# Exploring an antibody interface with a Cereibacter glyoxalase family protein

Our target was a glyoxalase family protein from Cereibacter: MIDQCSLHVTDLERSRCFYDAALGRLGIPTGRAARSGVHWVGDGVEAFSINEIRSGRNARQVREAHLAFVARSRPAVDAFHAAALRAGGRNDREPGLRPEYHPNYYAALVLDPDGHRIEAVCHTPD

Our starting binder was an antibody Fv: VH: QVQLQESGPGLVAPSQSLSITCTVSGFISTFYADNWVRQPPGKGLEWLGMIATFGNKEYNSALKSRLSISKDNSKSQVFLKMNSLHTDDTARYYCAREDDLGMEYWGQGTTVTVSS VL: DIVLTQSPASLSASVGETVTITCRASGNARDLLAWYQQKQGKSPQLLVYYTDELADGVPSRFSGSGSGTQYSLKINSLQPDDFGSYYCQHGYLPLTFGGGTKLEIK

Modelled complex:
């Protein structure tokens, strides 16, 4: 369904460091630099990237997004959250069940350095 | 290949301030968190705080009012400042780099004695 | 803040024995539990992180386990080099260390 997702960030190296740390706990390899951004490969597809928008009027137009990544286990959700907080993220929601979505929805949310809401979610029963 | 080296004052009088520098060499990853940990003579380890790659910080809750952690990326240095010293602050002070949810790299530590 | 209680505070064992050190957390540690070894006069060394992942170069006779509030470090077939102090550490900010366990030769 979704072929690619890209986020705008204000400091490419800061955000690369954040996503390498957070997504690494989900089993995603270190991102690869490209002409204007950094790309991460999931399941053999470069489905996620970040691209820098420098300071000025365009930087003030960066809007928060909400993106959720699949985690293979509940411990991976917990590790994602801890690693993201160390890498410059801010807590949005601690790891836990979210039965309002379904009984096995286990997720954590952080804000990236630009205020994008980044979630890891595990759907499998524990 | 990552190496950490602490440099501190050795002897400091009570009520004064402590300043310690950690110099880091070598590179292993694009993300890390640098931690300060102390160990009083004959006692256990106590975490003091951390500063991560891009400046985000956290402190030991009990010591937070006396601590300041900062860094200078151009010199690959991390700094610990502790104010209002007591003799109970006598300890070996370590810096340690966390790479992936564990403090994998430690300096040798520097001993600070708080005494008149 | 999570408080970590290690037990035993000290123990004596002989080379070749198997020992288990425990770390109890005052709240759910979410598997974010590390173990460090400190030999007399040396800096701490990471053994285990994330409950059961061995750090590089750590022999497989070390193993970590646990979940929730109960965690353990097991050392199979003790070697002379294994004597020293062991600390658990909770990895959810703010970080905390256990009080330590001193492992002495019998």
């Amino acid at each position: 369904m979704i072929d690619q997702c890209s986020l705008h960030v204000t400091d490419l190296e800061r955000s690369r460091c954040f996503y390498d740390a957070a997504l690494g706990r989900l089993g995603i390899p270190t991102g690869r630099a490209a002409r204007s951004g950094v790309h991460w490969v999931g399941d053999g597809v470069e489905a996620f990237s970040i691209n820098e928008i420098r300071s000025g009027r365009n930087a003030r137009q960066v809007r928060e997004a909400h993106l959720a990544f699949v985690a293979r286990s509940r411990p991976a959700v917990d590790a994602f959250h801890a690693a993201a907080l160390r890498a410059g993220g801010r807590n949005d929601r601690e790891p836990g069940l979210r039965p309002e979505y379904h009984p096995n929805y286990y997720a954590a949310l952080v804000l990236d350095p630009d205020g994008h809401r980044i979630e890891a979610v595990c759907h499998t029963p524990d | 290949q990552v190496q950490l080296q602490e440099s501190g004052p050795g002897l400091v009088a009570p009520s004064q301030s402590l300043s310690i520098t950690c110099t880091v060499s070598g590179f292993i990853s694009t993300f890390y968190a640098d931690n300060w940990v102390r160990q009083p003579p004959g006692k256990g380890l106590e975490w003091l705080g951390m500063i991560a790659t891009f400046g985000n910080k956290e402190y030991n809750s009990a010591l937070k009012s006396r601590l300041s952690i900062s860094k200078d990326n151009s010199k690959s240095q991390v700094f610990l400042k502790m104010n209002s010293l007591h003799t109970d602050d006598t300890a070996r002070y370590y810096c340690a780099r966390e790479d992936d949810l564990g403090m994998e790299y430690w300096g040798q530590g520097t001993t600070v004695t708080v005494s008149s | 803040d999570i408080v970590l209680t290690q037990s035993p505070a000290s123990l004596s064992a002989s080379v070749g024995e198997t020992v288990t050190i425990t770390c109890r957390a005052s709240g759910n540690a979410r598997d974010l539990l590390a173990w460090y070894q400190q030999k007399q006069g040396k800096s701490p060394q990471l053994l285990v992180y994330y409950t059961d992942e061995l750090a590089d170069g750590v022999p497989s006779r070390f193993s970590g386990s646990g979940s929730g509030t109960q965690y353990s470090l097991k050392i199979n077939s003790l070697q002379p080099d294994d004597f020293g102090s062991y600390y658990c550490q909770h990895g959810y900010l703010p970080l905390t260390f256990g009080g330590g366990t001193k492992l002495e030769i019998k």

Every structure and binding effect here came from computation, not measurement. Binder residues are labelled VH or VL and numbered sequentially along each chain; unlabelled residues belong to the target.

The site was largely helical. On one side, Arg86 formed a salt bridge with VH Glu98, and Ala79, Ala82 and Ala83 offered a nonpolar surface. On the other lay Cys17 and the charged Glu13, Arg14, Asp20 and Arg25. We'll compare each step with the reference, the best design up to that point.

## Step 1: VL Gly91Leu

We begin with VL Gly91, whose backbone hydrogen-bonded to Arg86. With leucine there, the variant was predicted to bind more tightly, and it became the reference.

The backbone bond stayed, and leucine added no target contact of its own. Elsewhere, VL Leu32 reached Asp78, and VL Tyr50 traded Pro75 for a hydrogen bond to Arg25. The benefit may have come from repositioning neighbouring loops.

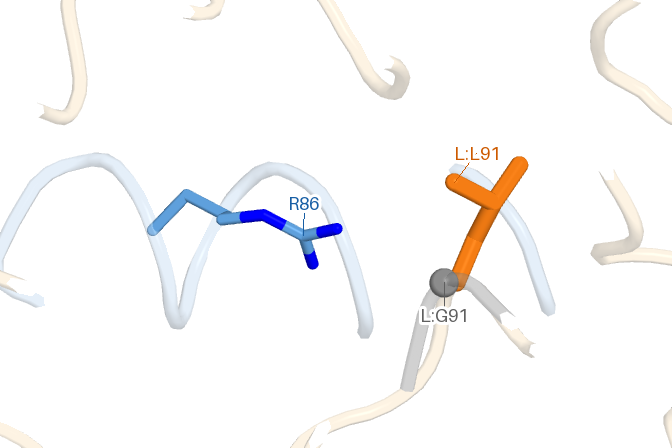
VL Gly91Leu beside Arg86, with the old residue gray, the new orange and the target blue. Each close-up shows one of several predicted models, with close polar atoms joined by dashes; the text counts only contacts that most of the models share.

## Step 2: VH Thr30Arg

Arginine next replaced VH Thr30, which in this reference only grazed Cys17 and Asp20. Modelled binding was about as strong as before, so threonine stayed.

Arginine lay against Arg16 and Cys17 and formed a salt bridge with Asp20. Repulsion from Arg16 may have cancelled that attraction.

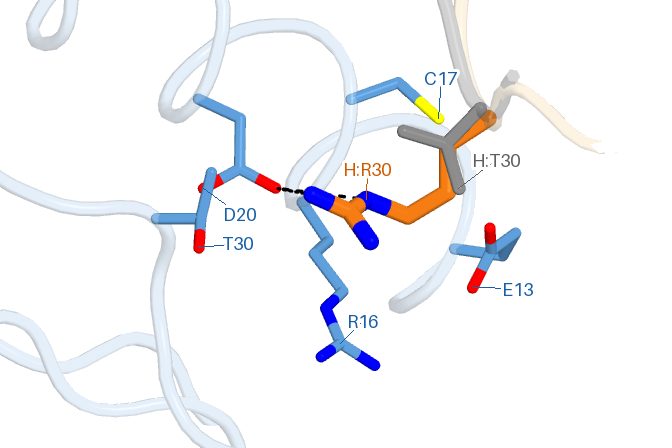
VH Thr30Arg among target residues including Arg16, Cys17 and Asp20.

## Step 3: VH Asp100Asn, VL Arg30Lys and VL Asp31Thr

Here three substitutions came together. VH Asp100, salt-bridged to Arg25, became asparagine; VL Arg30, resting on Asp78 and Pro95, became lysine; and VL Asp31, brushing Pro75, became threonine. The predicted grip tightened, and all three were carried forward.

Asparagine held Arg25 by a hydrogen bond, while the other two kept much the same contacts. VL Tyr50 left Ala79. Shedding negative charge near Asp78 may have helped, but we cannot credit any one substitution.

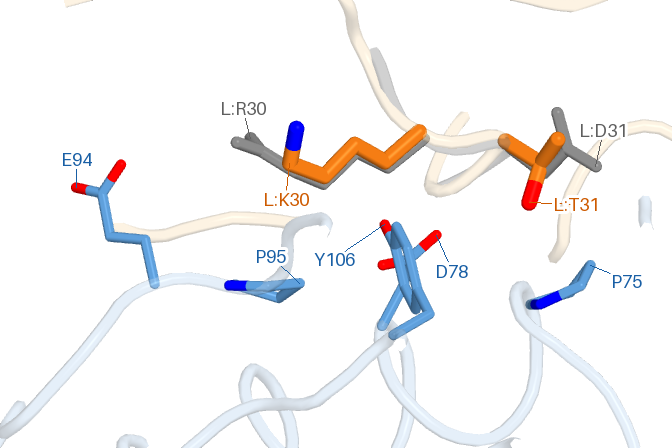
VL Arg30Lys and VL Asp31Thr near Pro75, Asp78 and Pro95.

## Step 4: VH Phe54Tyr

VH Phe54 lay across Glu13, Arg14 and Cys17, and tyrosine added a hydroxyl to its ring. This variant was expected to bind less tightly than the reference and was dropped.

Tyrosine kept the packing and hydrogen-bonded to the backbone of Glu13 and Arg14, while VH Asn56 lost touch with Gly88. Perhaps the new bonds did not repay the cost of taking the hydroxyl out of water.

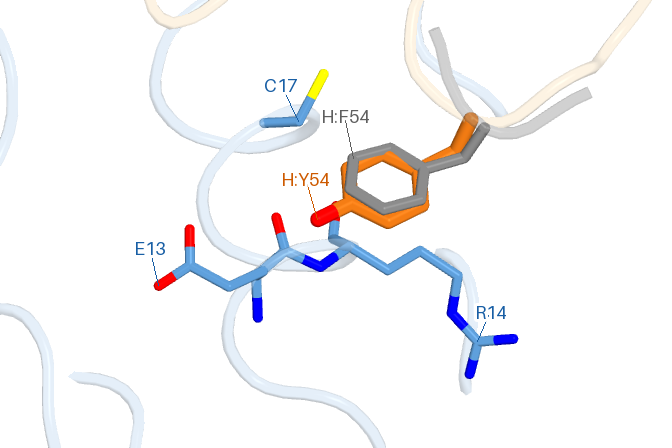
VH Phe54Tyr against Glu13, Arg14 and Cys17.

## Step 5: VH Met50Gln

Glutamine then replaced VH Met50, which scarcely reached Arg86. Computed binding was far weaker, and methionine remained.

The complex could not be modelled reliably, so we have no new contacts to interpret. One possibility is that methionine supported the surrounding loops through nonpolar packing that an amide could not supply.

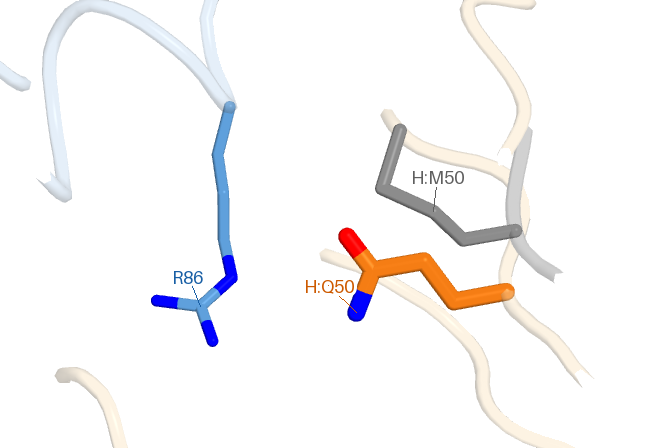
VH Met50Gln, shown with Arg86.

## Step 6: VL Leu93Ile

VL Leu93, resting against Arg86, was exchanged for its isomer, isoleucine. The modelled grip loosened, so leucine was retained.

Isoleucine still touched Arg86, leaving the loss unexplained by contacts. Branching closer to the backbone may have suited this loop less well.

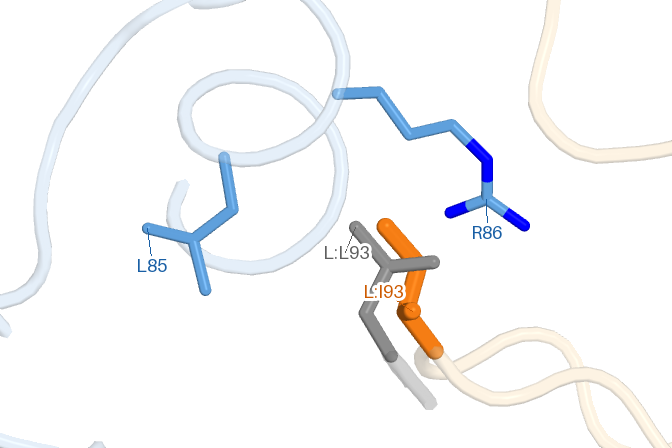
VL Leu93Ile beside Leu85 and Arg86.

## Step 7: VH Thr53Arg

VH Thr53 made only glancing contact with Cys17. With arginine in its place, the variant was predicted to bind far more tightly, and it became the reference.

Arginine formed a salt bridge with Glu13. Packing also appeared between VH Thr30 and Arg16, VH Met50 and Arg86, and VL Tyr50 and Ala79. The long, positive side chain probably reached a charge that threonine could not, and may have settled the wider interface.

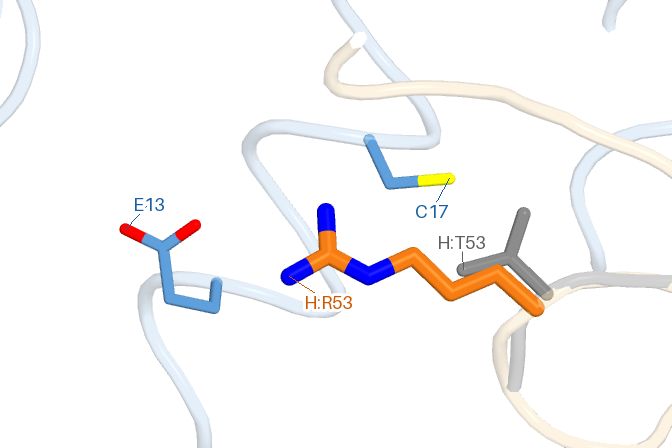
VH Thr53Arg with Glu13 and Cys17.

## Step 8: VH Asp99Ile

VH Asp99, which had no lasting contact with the target, became isoleucine. Computed binding roughly matched the reference, which stood.

Isoleucine found no partner either, which likely explains why so different a side chain mattered so little.

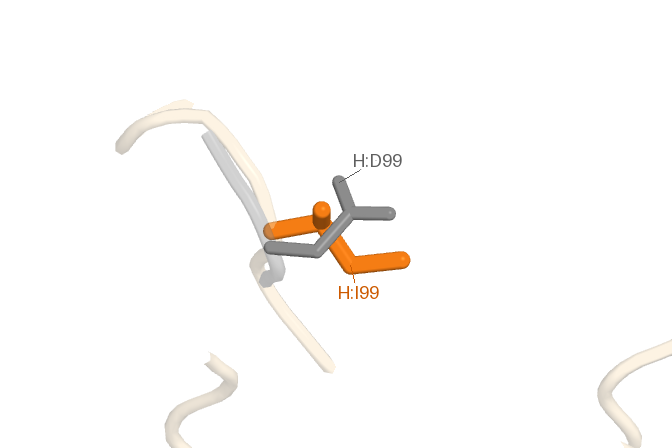
VH Asp99Ile, with no target residue near enough to draw.

## Step 9: VL Leu91Trp

Tryptophan replaced VL Leu91, whose backbone still bonded to Arg86. The predicted grip loosened, and leucine stayed.

The ring leaned on Arg86, but the backbone bond disappeared. New hydrogen bonds joined VH Asn35 to Arg86 and VL Tyr92 to Glu94, while neighbouring binder residues lost packing against His81, Ala82 and Arg86. The bulky ring may have disturbed more than it contributed.

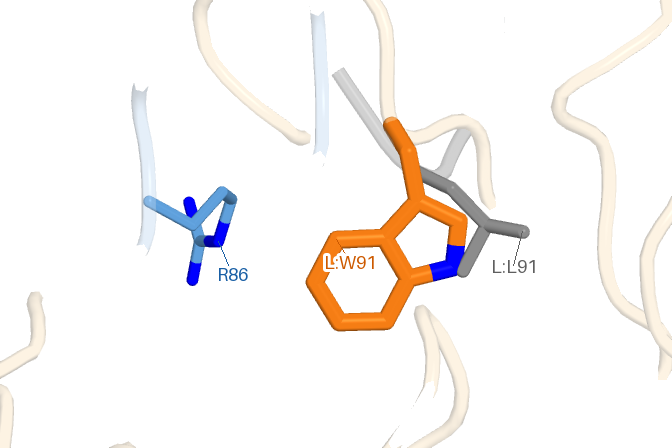
VL Leu91Trp next to Arg86.

## Step 10: VH Ala52Gly

VH Ala52 just brushed Arg86, and glycine removed its methyl group. The variant was expected to bind about as tightly as the reference and was not adopted.

Glycine made no persistent target contact, suggesting that the methyl's light touch had been worth little.

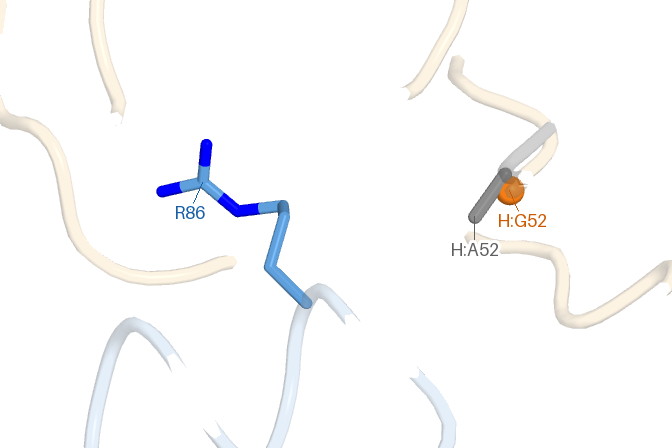
VH Ala52Gly near Arg86.

## Step 11: VL Asp52Ser

Serine took the place of VL Asp52, which had no regular partner on the target. Modelled binding was essentially unchanged, and aspartate remained.

Serine also stayed clear, so this position probably lay outside the working interface.

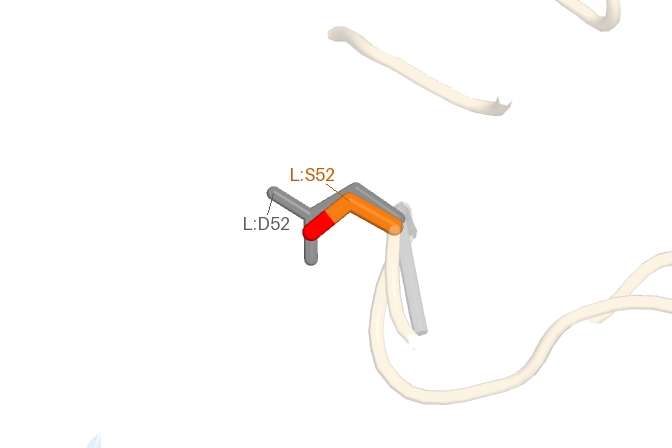
VL Asp52Ser, with no target residue within drawing distance.

## Step 12: VH Ala52Ile

Back at VH Ala52, on the fringe of Arg86, the substitution was now isoleucine. The computed grip loosened greatly, and alanine was kept.

Isoleucine pressed against Arg86 and Ala87. However, VH Asn56 lost its hydrogen bond to the Arg86 backbone, and VH Thr30 lost its contacts with Arg16 and Asp20. Since glycine had been tolerated, there was probably room only for a small residue.

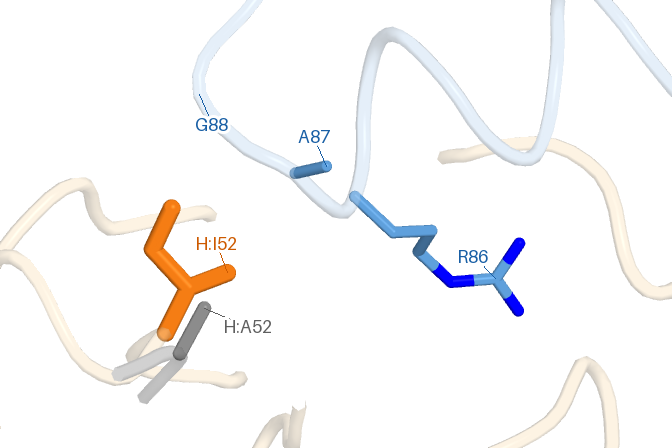
VH Ala52Ile beside Arg86, Ala87 and Gly88.

## Step 13: VL Leu91Phe

VL Leu91, with its backbone bond to Arg86, was changed to phenylalanine. This variant was predicted to bind far less tightly, leaving the reference in place.

Phenylalanine kept the bond and packed against Arg86. VH Leu101 shifted from Ala83 to Ala79, VH Met50 lost Arg86, and VL Leu32 lost Asp78. Both aromatic residues thus seemed to unsettle their neighbours, though size alone cannot explain why phenylalanine fared worse than tryptophan.

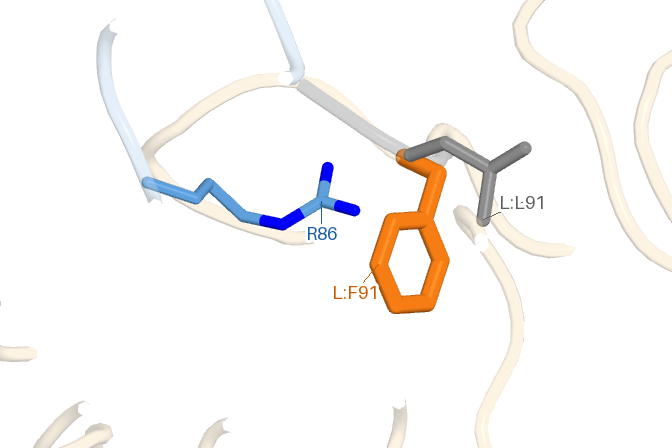
VL Leu91Phe next to Arg86.

## Step 14: VL Tyr50Gln

VL Tyr50, lying against Arg25 and Ala79, became glutamine. The predicted grip neither tightened nor loosened appreciably, so tyrosine stayed.

Glutamine hydrogen-bonded to Arg25 and the Pro75 backbone and packed against Pro75. VH Leu101 gained Ala79, while VH Met50 lost Arg86. Polar contacts apparently made up for the missing ring.

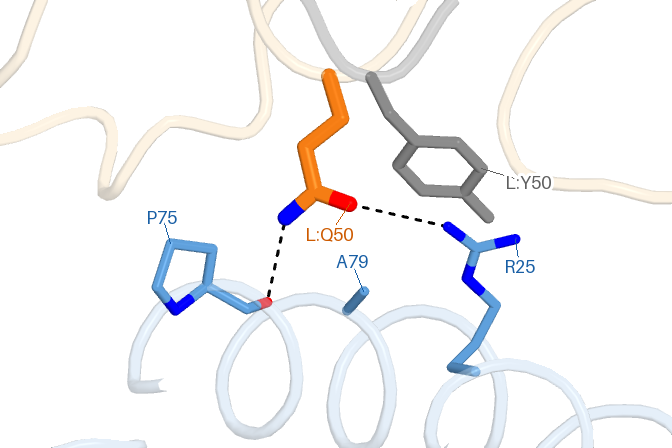
VL Tyr50Gln with Arg25, Pro75 and Ala79.

## The resulting design

The best design combined VH Thr53Arg and Asp100Asn with VL Arg30Lys, Asp31Thr and Gly91Leu: VH: QVQLQESGPGLVAPSQSLSITCTVSGFISTFYADNWVRQPPGKGLEWLGMIARFGNKEYNSALKSRLSISKDNSKSQVFLKMNSLHTDDTARYYCAREDNLGMEYWGQGTTVTVSS VL: DIVLTQSPASLSASVGETVTITCRASGNAKTLLAWYQQKQGKSPQLLVYYTDELADGVPSRFSGSGSGTQYSLKINSLQPDDFGSYYCQHLYLPLTFGGGTKLEIK

It was predicted to bind far more strongly than the starting Fv, with a confidently modelled interface.

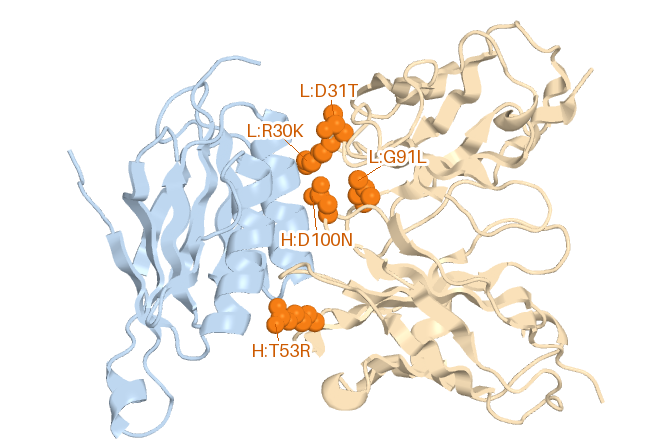
The whole final complex, with the target pale blue, the binder pale orange and the substituted side chains as orange spheres.

So what did this target want? The predictions favored surrounding Arg86 with an acid at VH 98, a backbone hydrogen bond from VL 91, and nonpolar packing from VH Phe31, VH Met50, VH Leu101 and VL Leu93. VL Leu32 and VL Tyr92 covered the helix around Ala82.

Across the site, they favored arginine at VH 53 to pair with Glu13, and phenylalanine over tyrosine at VH 54. Arg25 accepted neutral partners: asparagine at VH 100, and tyrosine or glutamine at VL 50.

They favored leucine at VL 91 and a small residue at VH 52. They argued against aromatic rings at VL 91, glutamine at VH 50, and isoleucine at VH 52 or VL 93. Above all, an added contact did not guarantee better predicted binding, especially when neighbouring contacts were lost along the way.